Mutations in an antibody Fv against an ATP synthase delta/epsilon domain protein

The target was an ATP synthase F1 complex delta/epsilon subunit N-terminal domain-containing protein from the Microgenomates group: MDPQTDTQFLQVKILSPKEVIFEGPVFAVSSKNTSGDFDILPQHANFITLLQGVPITVKKPKNETATFNFPLAIIYASNNKVTIFTEIQLDFGPN

The starting antibody Fv was: VH: EVQLVESGGGLVQPGGSLRLSCAASGFTLDFSEMHWVRQAPGKGLEWVASILPGFGLTYYADSVKGRFTISADTSKNTAYLQMNSLRAEDTAVYYCARQDYDPDPDSTRYYWGQGTLVTVSS VL: DIQMTQSPSSLSASVGDRVTITCRASQSSSSSVAWYQQKPGKAPKLLIYSTSNLQSGVPSRFSGSRSGTDFTLTISSLQPEDFATYYCQQGGRGLLTPWTFGQGTKVEIK

The site comprised a hydrophobic surface on the target's strands (L15, I48, L50, I74, F85), the nearby K13, and a C-terminal loop carrying Q89, L90 and D91. CDR-H2 lay against that loop and the patch around I48, while CDR-H3 and CDR-L3 shared L15 and F85. Numbering is sequential along each chain and follows no antibody scheme. All structures and binding outcomes were predicted by a model, and none was measured experimentally. Each candidate was built from and compared with the incumbent, the best design so far.

1. Heavy-chain Y59W was strongly disfavored by the calculation. The CDR-H2 tyrosine had hydrogen-bonded to target Q89 and rested against Q89, L90 and D91. With tryptophan, the complex could not be placed reliably, perhaps because the larger ring fitted poorly along this loop.

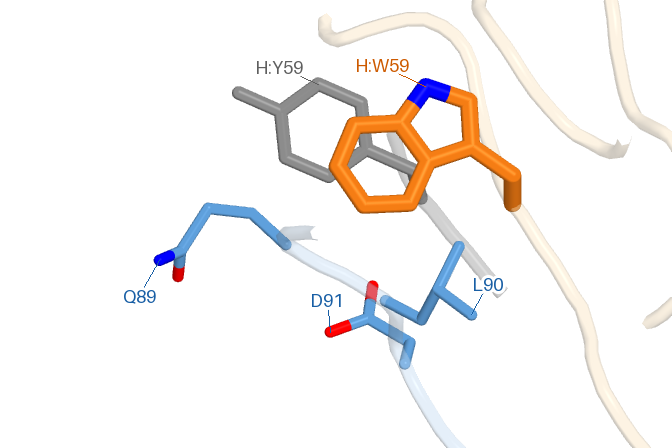
Heavy-chain Y59W beside target Q89, L90 and D91, with the old side chain gray, the new one orange and target residues blue. The close-ups each come from a single predicted structure, whose polar contacts are dashed; the discussion ignores those that don't recur across predictions.

2. Heavy-chain Y101G and D106Y with light-chain L95Y were predicted to bind far worse. Heavy-chain Y101 and light-chain L95 had both covered target F85, and heavy-chain D106 had formed a salt bridge with target K13. No dependable pose emerged, so lost packing, lost charge and added bulk all remained possible causes.

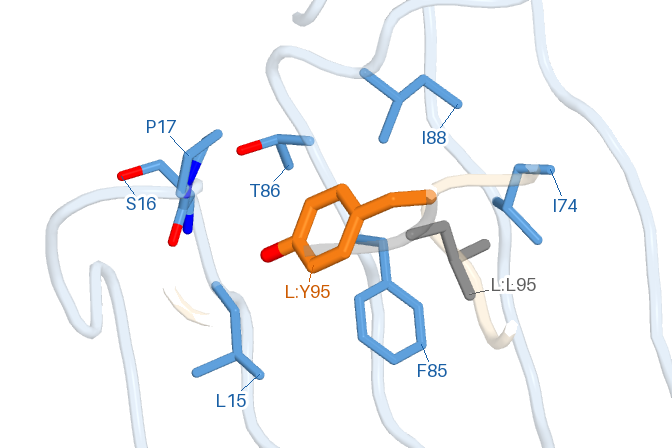
Light-chain L95Y among target residues including I74, F85 and I88.

3. With heavy-chain D104W and light-chain S30K, the modelled interaction got stronger, and this candidate became the incumbent. In CDR-H3, tryptophan gave up the aspartate's salt bridge to target K13 but spread across Q11, V12, K13 and K81 and hydrogen-bonded to T83. Its broad ring plausibly suited the aliphatic stems of the lysines. In CDR-L1, the new lysine made a backbone-to-backbone hydrogen bond with target K18, where serine had made no lasting contact. Either mutation could have supplied the gain.

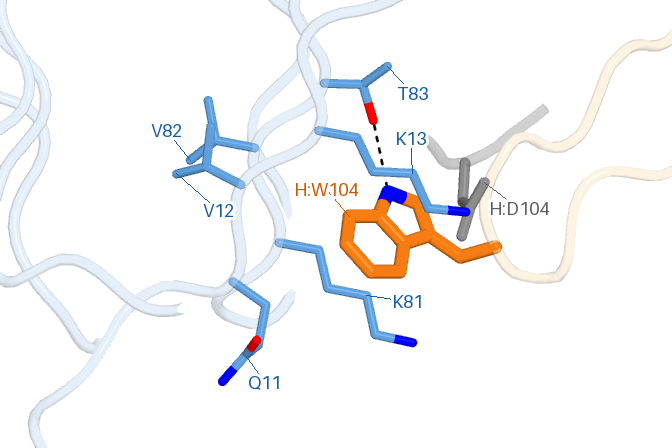
Heavy-chain D104W with target Q11 to K13 and K81 to T83.

4. Heavy-chain F31N and T58Y with light-chain S31I were favored and carried forward. Heavy-chain Y58 kept the threonine's backbone pairing with target D91, packed against D91 and N95, and hydrogen-bonded to the G93 backbone. This longer reach along the target's tail was a likely, though not isolated, source of the gain. Heavy-chain N31 gave up the phenylalanine's contact with target I48, and light-chain residue 31 still only grazed target P17.

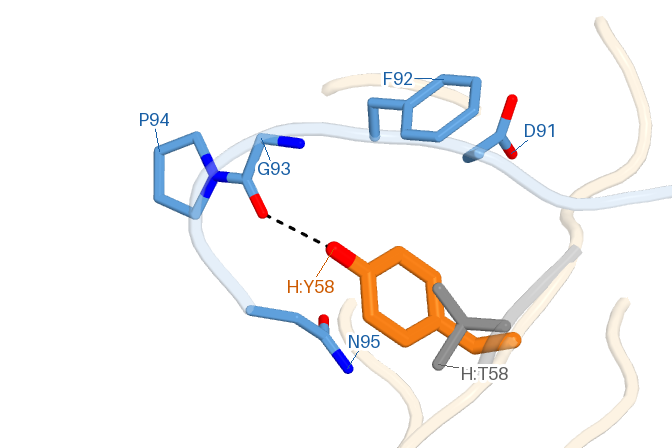
Heavy-chain T58Y alongside target D91 to N95.

5. The calculation heavily disfavored heavy-chain Y59V and Y101V with light-chain L95I.

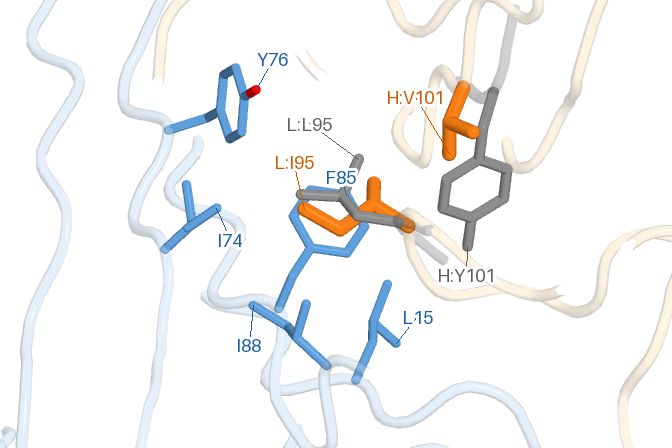
Light-chain L95I and heavy-chain Y101V near target L15, I74 and F85.

6. Heavy-chain F55H and Y58L weakened the modelled interaction. Of the phenylalanine's target partners, I48, L50 and I74, the more polar histidine kept only I48. Leucine preserved the backbone pairing with target D91 but lost the N95 contact and the hydrogen bond to G93. Either CDR-H2 change could have been responsible.

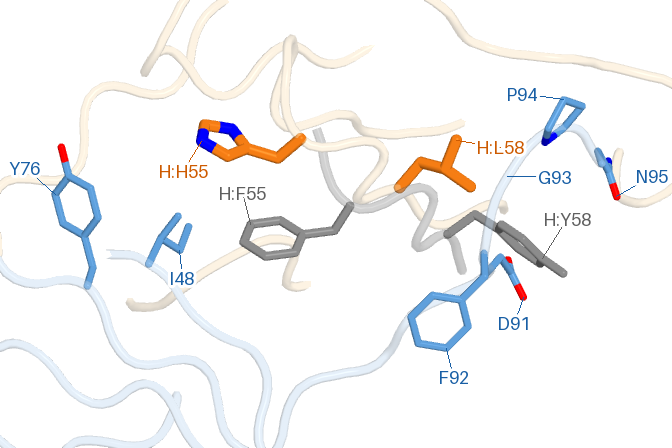
Heavy-chain Y58L and F55H with target I48, Y76 and D91 to N95.

7. Heavy-chain Y58S and P103K were predicted to bind much worse. Serine retained only the backbone pairing with target D91. The CDR-H3 proline had packed against target T83 and made a backbone hydrogen bond to K13, whereas lysine found no stable partner. A looser loop, or positive charge near target K13 and K81, may have contributed.

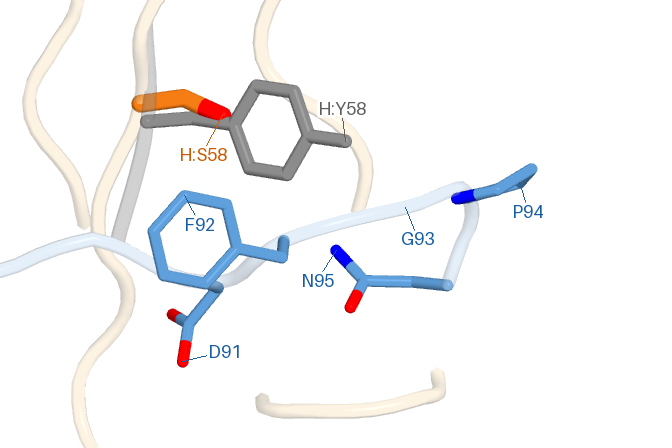
Heavy-chain Y58S beside target D91 to N95.

8. Heavy-chain Y101L was disfavored. Tyrosine had packed against target L15 and F85, while leucine only brushed I48, Y76 and F85. Heavy-chain P103 also lost its hydrogen bond to target K13, suggesting that the aromatic ring helped seat CDR-H3.

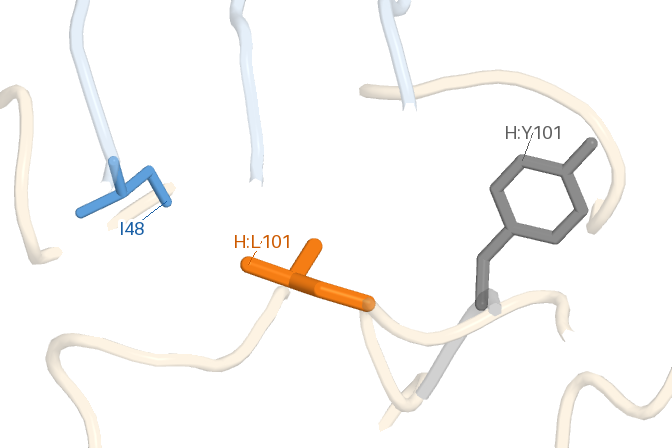
Heavy-chain Y101L near target I48, with the old binder laid onto the new pose.

9. Light-chain S32G was predicted to bind better and gave the next incumbent. Neither residue made a persistent target contact, but its CDR-L1 neighbors gained packing: light-chain K30 against target E19, and light-chain I31 against target P17 and K18. Glycine's small size or backbone freedom probably let the loop settle closer.

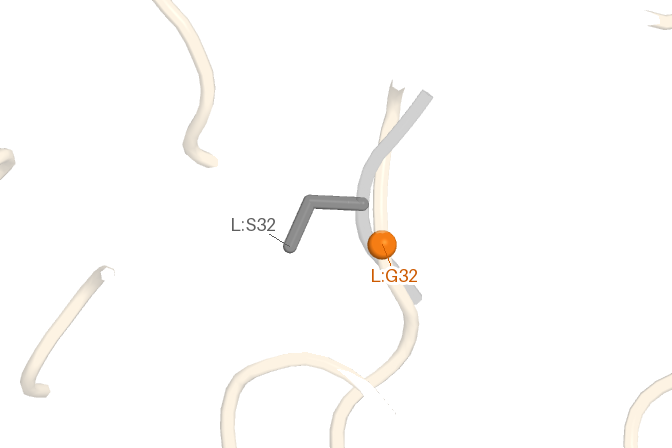
Light-chain S32G, with no target residue close enough to be drawn.

10. With heavy-chain W104D and light-chain R93Y, the modelled interaction became far weaker. The mutations removed the tryptophan lying across target K13 and K81 and the CDR-L3 arginine that hydrogen-bonded to the backbone of target S16, P17 and E19. The resulting pose was too uncertain to show which loss mattered more.

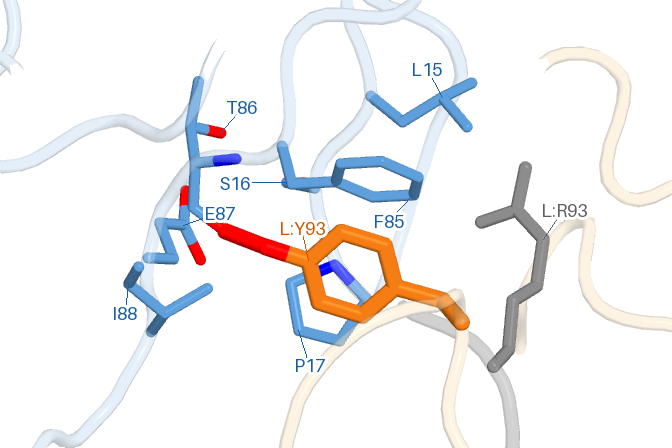
Light-chain R93Y with target L15 to P17 and F85 to I88.

11. Heavy-chain W104L and light-chain L96H were strongly disfavored, and the model settled on no reliable arrangement. Leucine lacked the tryptophan's flat surface and its hydrogen-bonding group for target T83, while histidine put a polar ring where light-chain L96 had met target I88. Both changes were plausible liabilities.

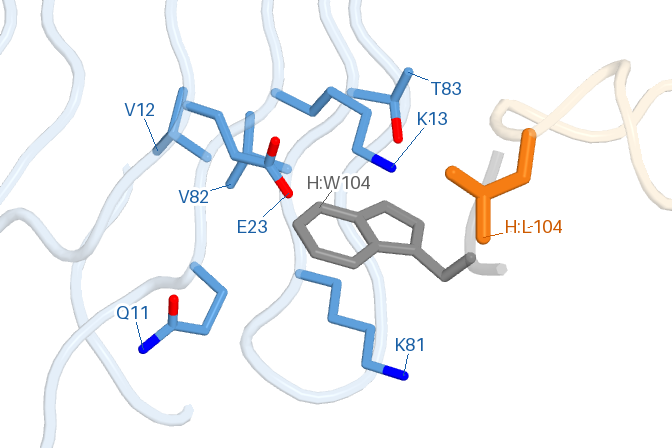
Heavy-chain W104L laid onto the earlier design's pose, near target Q11, K13, K81 and T83.

12. Heavy-chain P103L with light-chain S29I and R93Y was predicted to bind far worse. Leucine lost the proline's contacts with target K13 and T83 and scarcely reached K81. Isoleucine only skimmed target K18, against which serine had packed. Tyrosine lay on target L15, S16 and P17 but made none of the arginine's hydrogen bonds.

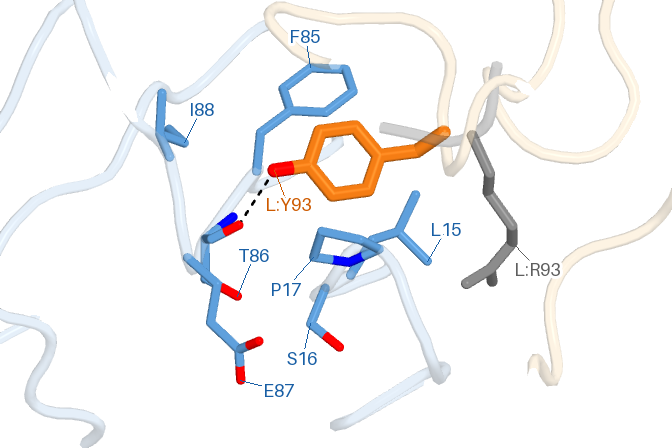
Light-chain R93Y near target residues including L15, S16 and P17.

13. Light-chain I31T and R93Y made the modelled interaction weaker. The smaller threonine reduced packing on target P17 and K18 to a glancing contact with P17. Tyrosine again offered packing, on target L15 and P17, in place of hydrogen bonds. The exposed backbone there may have preferred arginine's multiple donors, although that mutation was never tested alone.

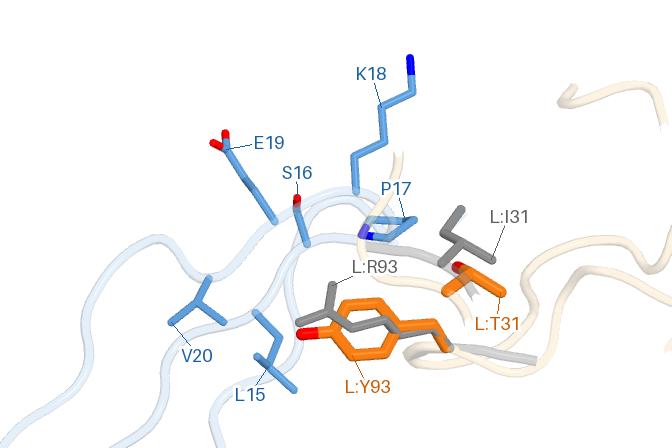
Light-chain R93Y and I31T along target L15 to V20.

14. Heavy-chain P103L with light-chain I31S and L95I was sharply disfavored. The original residues had engaged separate target regions: proline at K13 and T83, isoleucine at P17 and K18, and leucine at I74, F85 and I88. Without a trustworthy pose, the contacts could not apportion the loss.

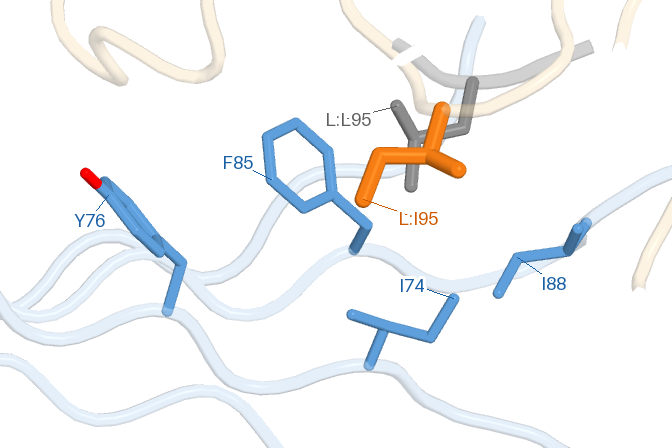
Light-chain L95I with target I74, Y76, F85 and I88.

15. For heavy-chain Y58T with light-chain S29I and L95I, predicted binding was much worse. Threonine still bonded to target D91, but the tyrosine's hold on G93 and N95 disappeared, as did heavy-chain framework contacts with N95. Light-chain I29 lost target K18, and light-chain I95 lost target I74. Release of the target's tail may have been part of the cost.

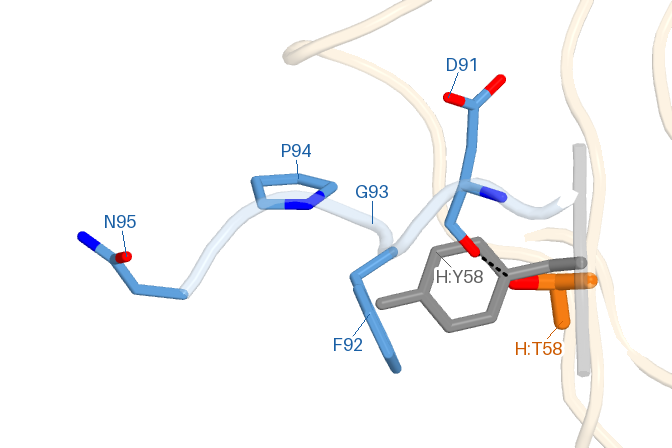
Heavy-chain Y58T beside target D91 to N95.

16. Heavy-chain Y101F left the modelled interaction essentially unchanged, and the incumbent was retained. Phenylalanine covered target L15 and F85 as tyrosine had. Together with the leucine result, this suggested that the ring mattered and the hydroxyl was dispensable.

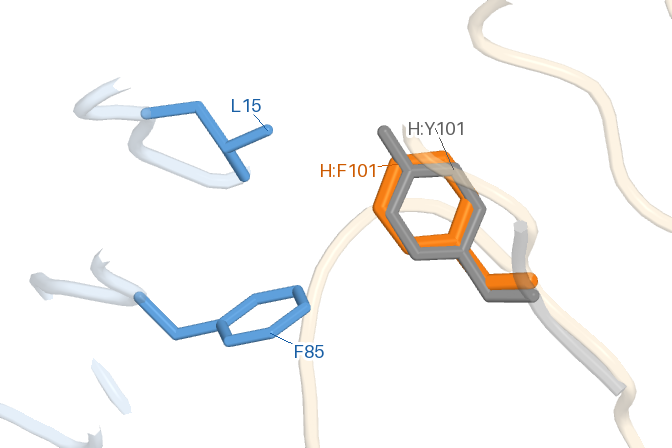
Heavy-chain Y101F with target L15 and F85.

The best design was candidate 9, which carried heavy-chain F31N, T58Y and D104W and light-chain S30K, S31I and S32G. It was predicted to bind far better than the start, with a confidently modelled interface.

Its sequence was: VH: EVQLVESGGGLVQPGGSLRLSCAASGFTLDNSEMHWVRQAPGKGLEWVASILPGFGLYYYADSVKGRFTISADTSKNTAYLQMNSLRAEDTAVYYCARQDYDPWPDSTRYYWGQGTLVTVSS VL: DIQMTQSPSSLSASVGDRVTITCRASQSSKIGVAWYQQKPGKAPKLLIYSTSNLQSGVPSRFSGSRSGTDFTLTISSLQPEDFATYYCQQGGRGLLTPWTFGQGTKVEIK

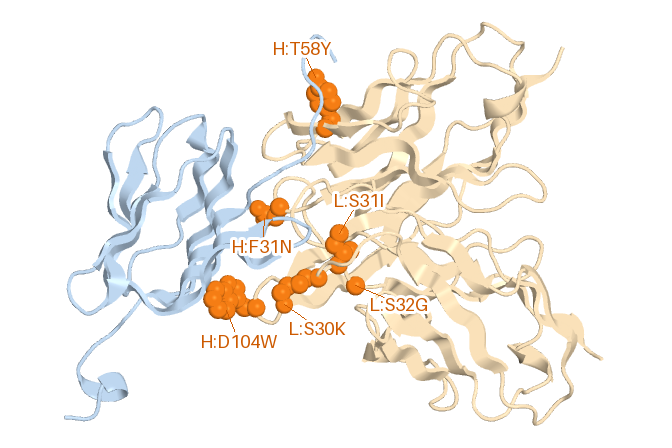
The final complex, with the target pale blue, the binder pale orange and side chains that differ from the start as orange spheres.

Overall, the predictions favored aromatic and hydrophobic cover for the target's strands: heavy-chain F55 on I48, L50 and I74, tyrosine or phenylalanine at heavy-chain 101 on L15 and F85, and light-chain L95 on I74 and F85. Around target K13, K81 and T83, they favored heavy-chain P103 followed by W104. Heavy-chain Y58 and Y59 held the target's tail, supported by a salt bridge from heavy-chain K65 to target D91. Around target P17 and K18, the preferred arrangement combined hydrogen bonds from light-chain R93 and the K30 backbone, packing from light-chain I31, and glycine at light-chain 32.

The clearest changes to avoid were tryptophan at heavy-chain 59 and leucine at heavy-chain 101, each disfavored alone. Smaller side chains at heavy-chain 58 or 104, and replacements of heavy-chain F55 or P103 or light-chain R93 or L95, were also disfavored, but were tested only alongside other mutations.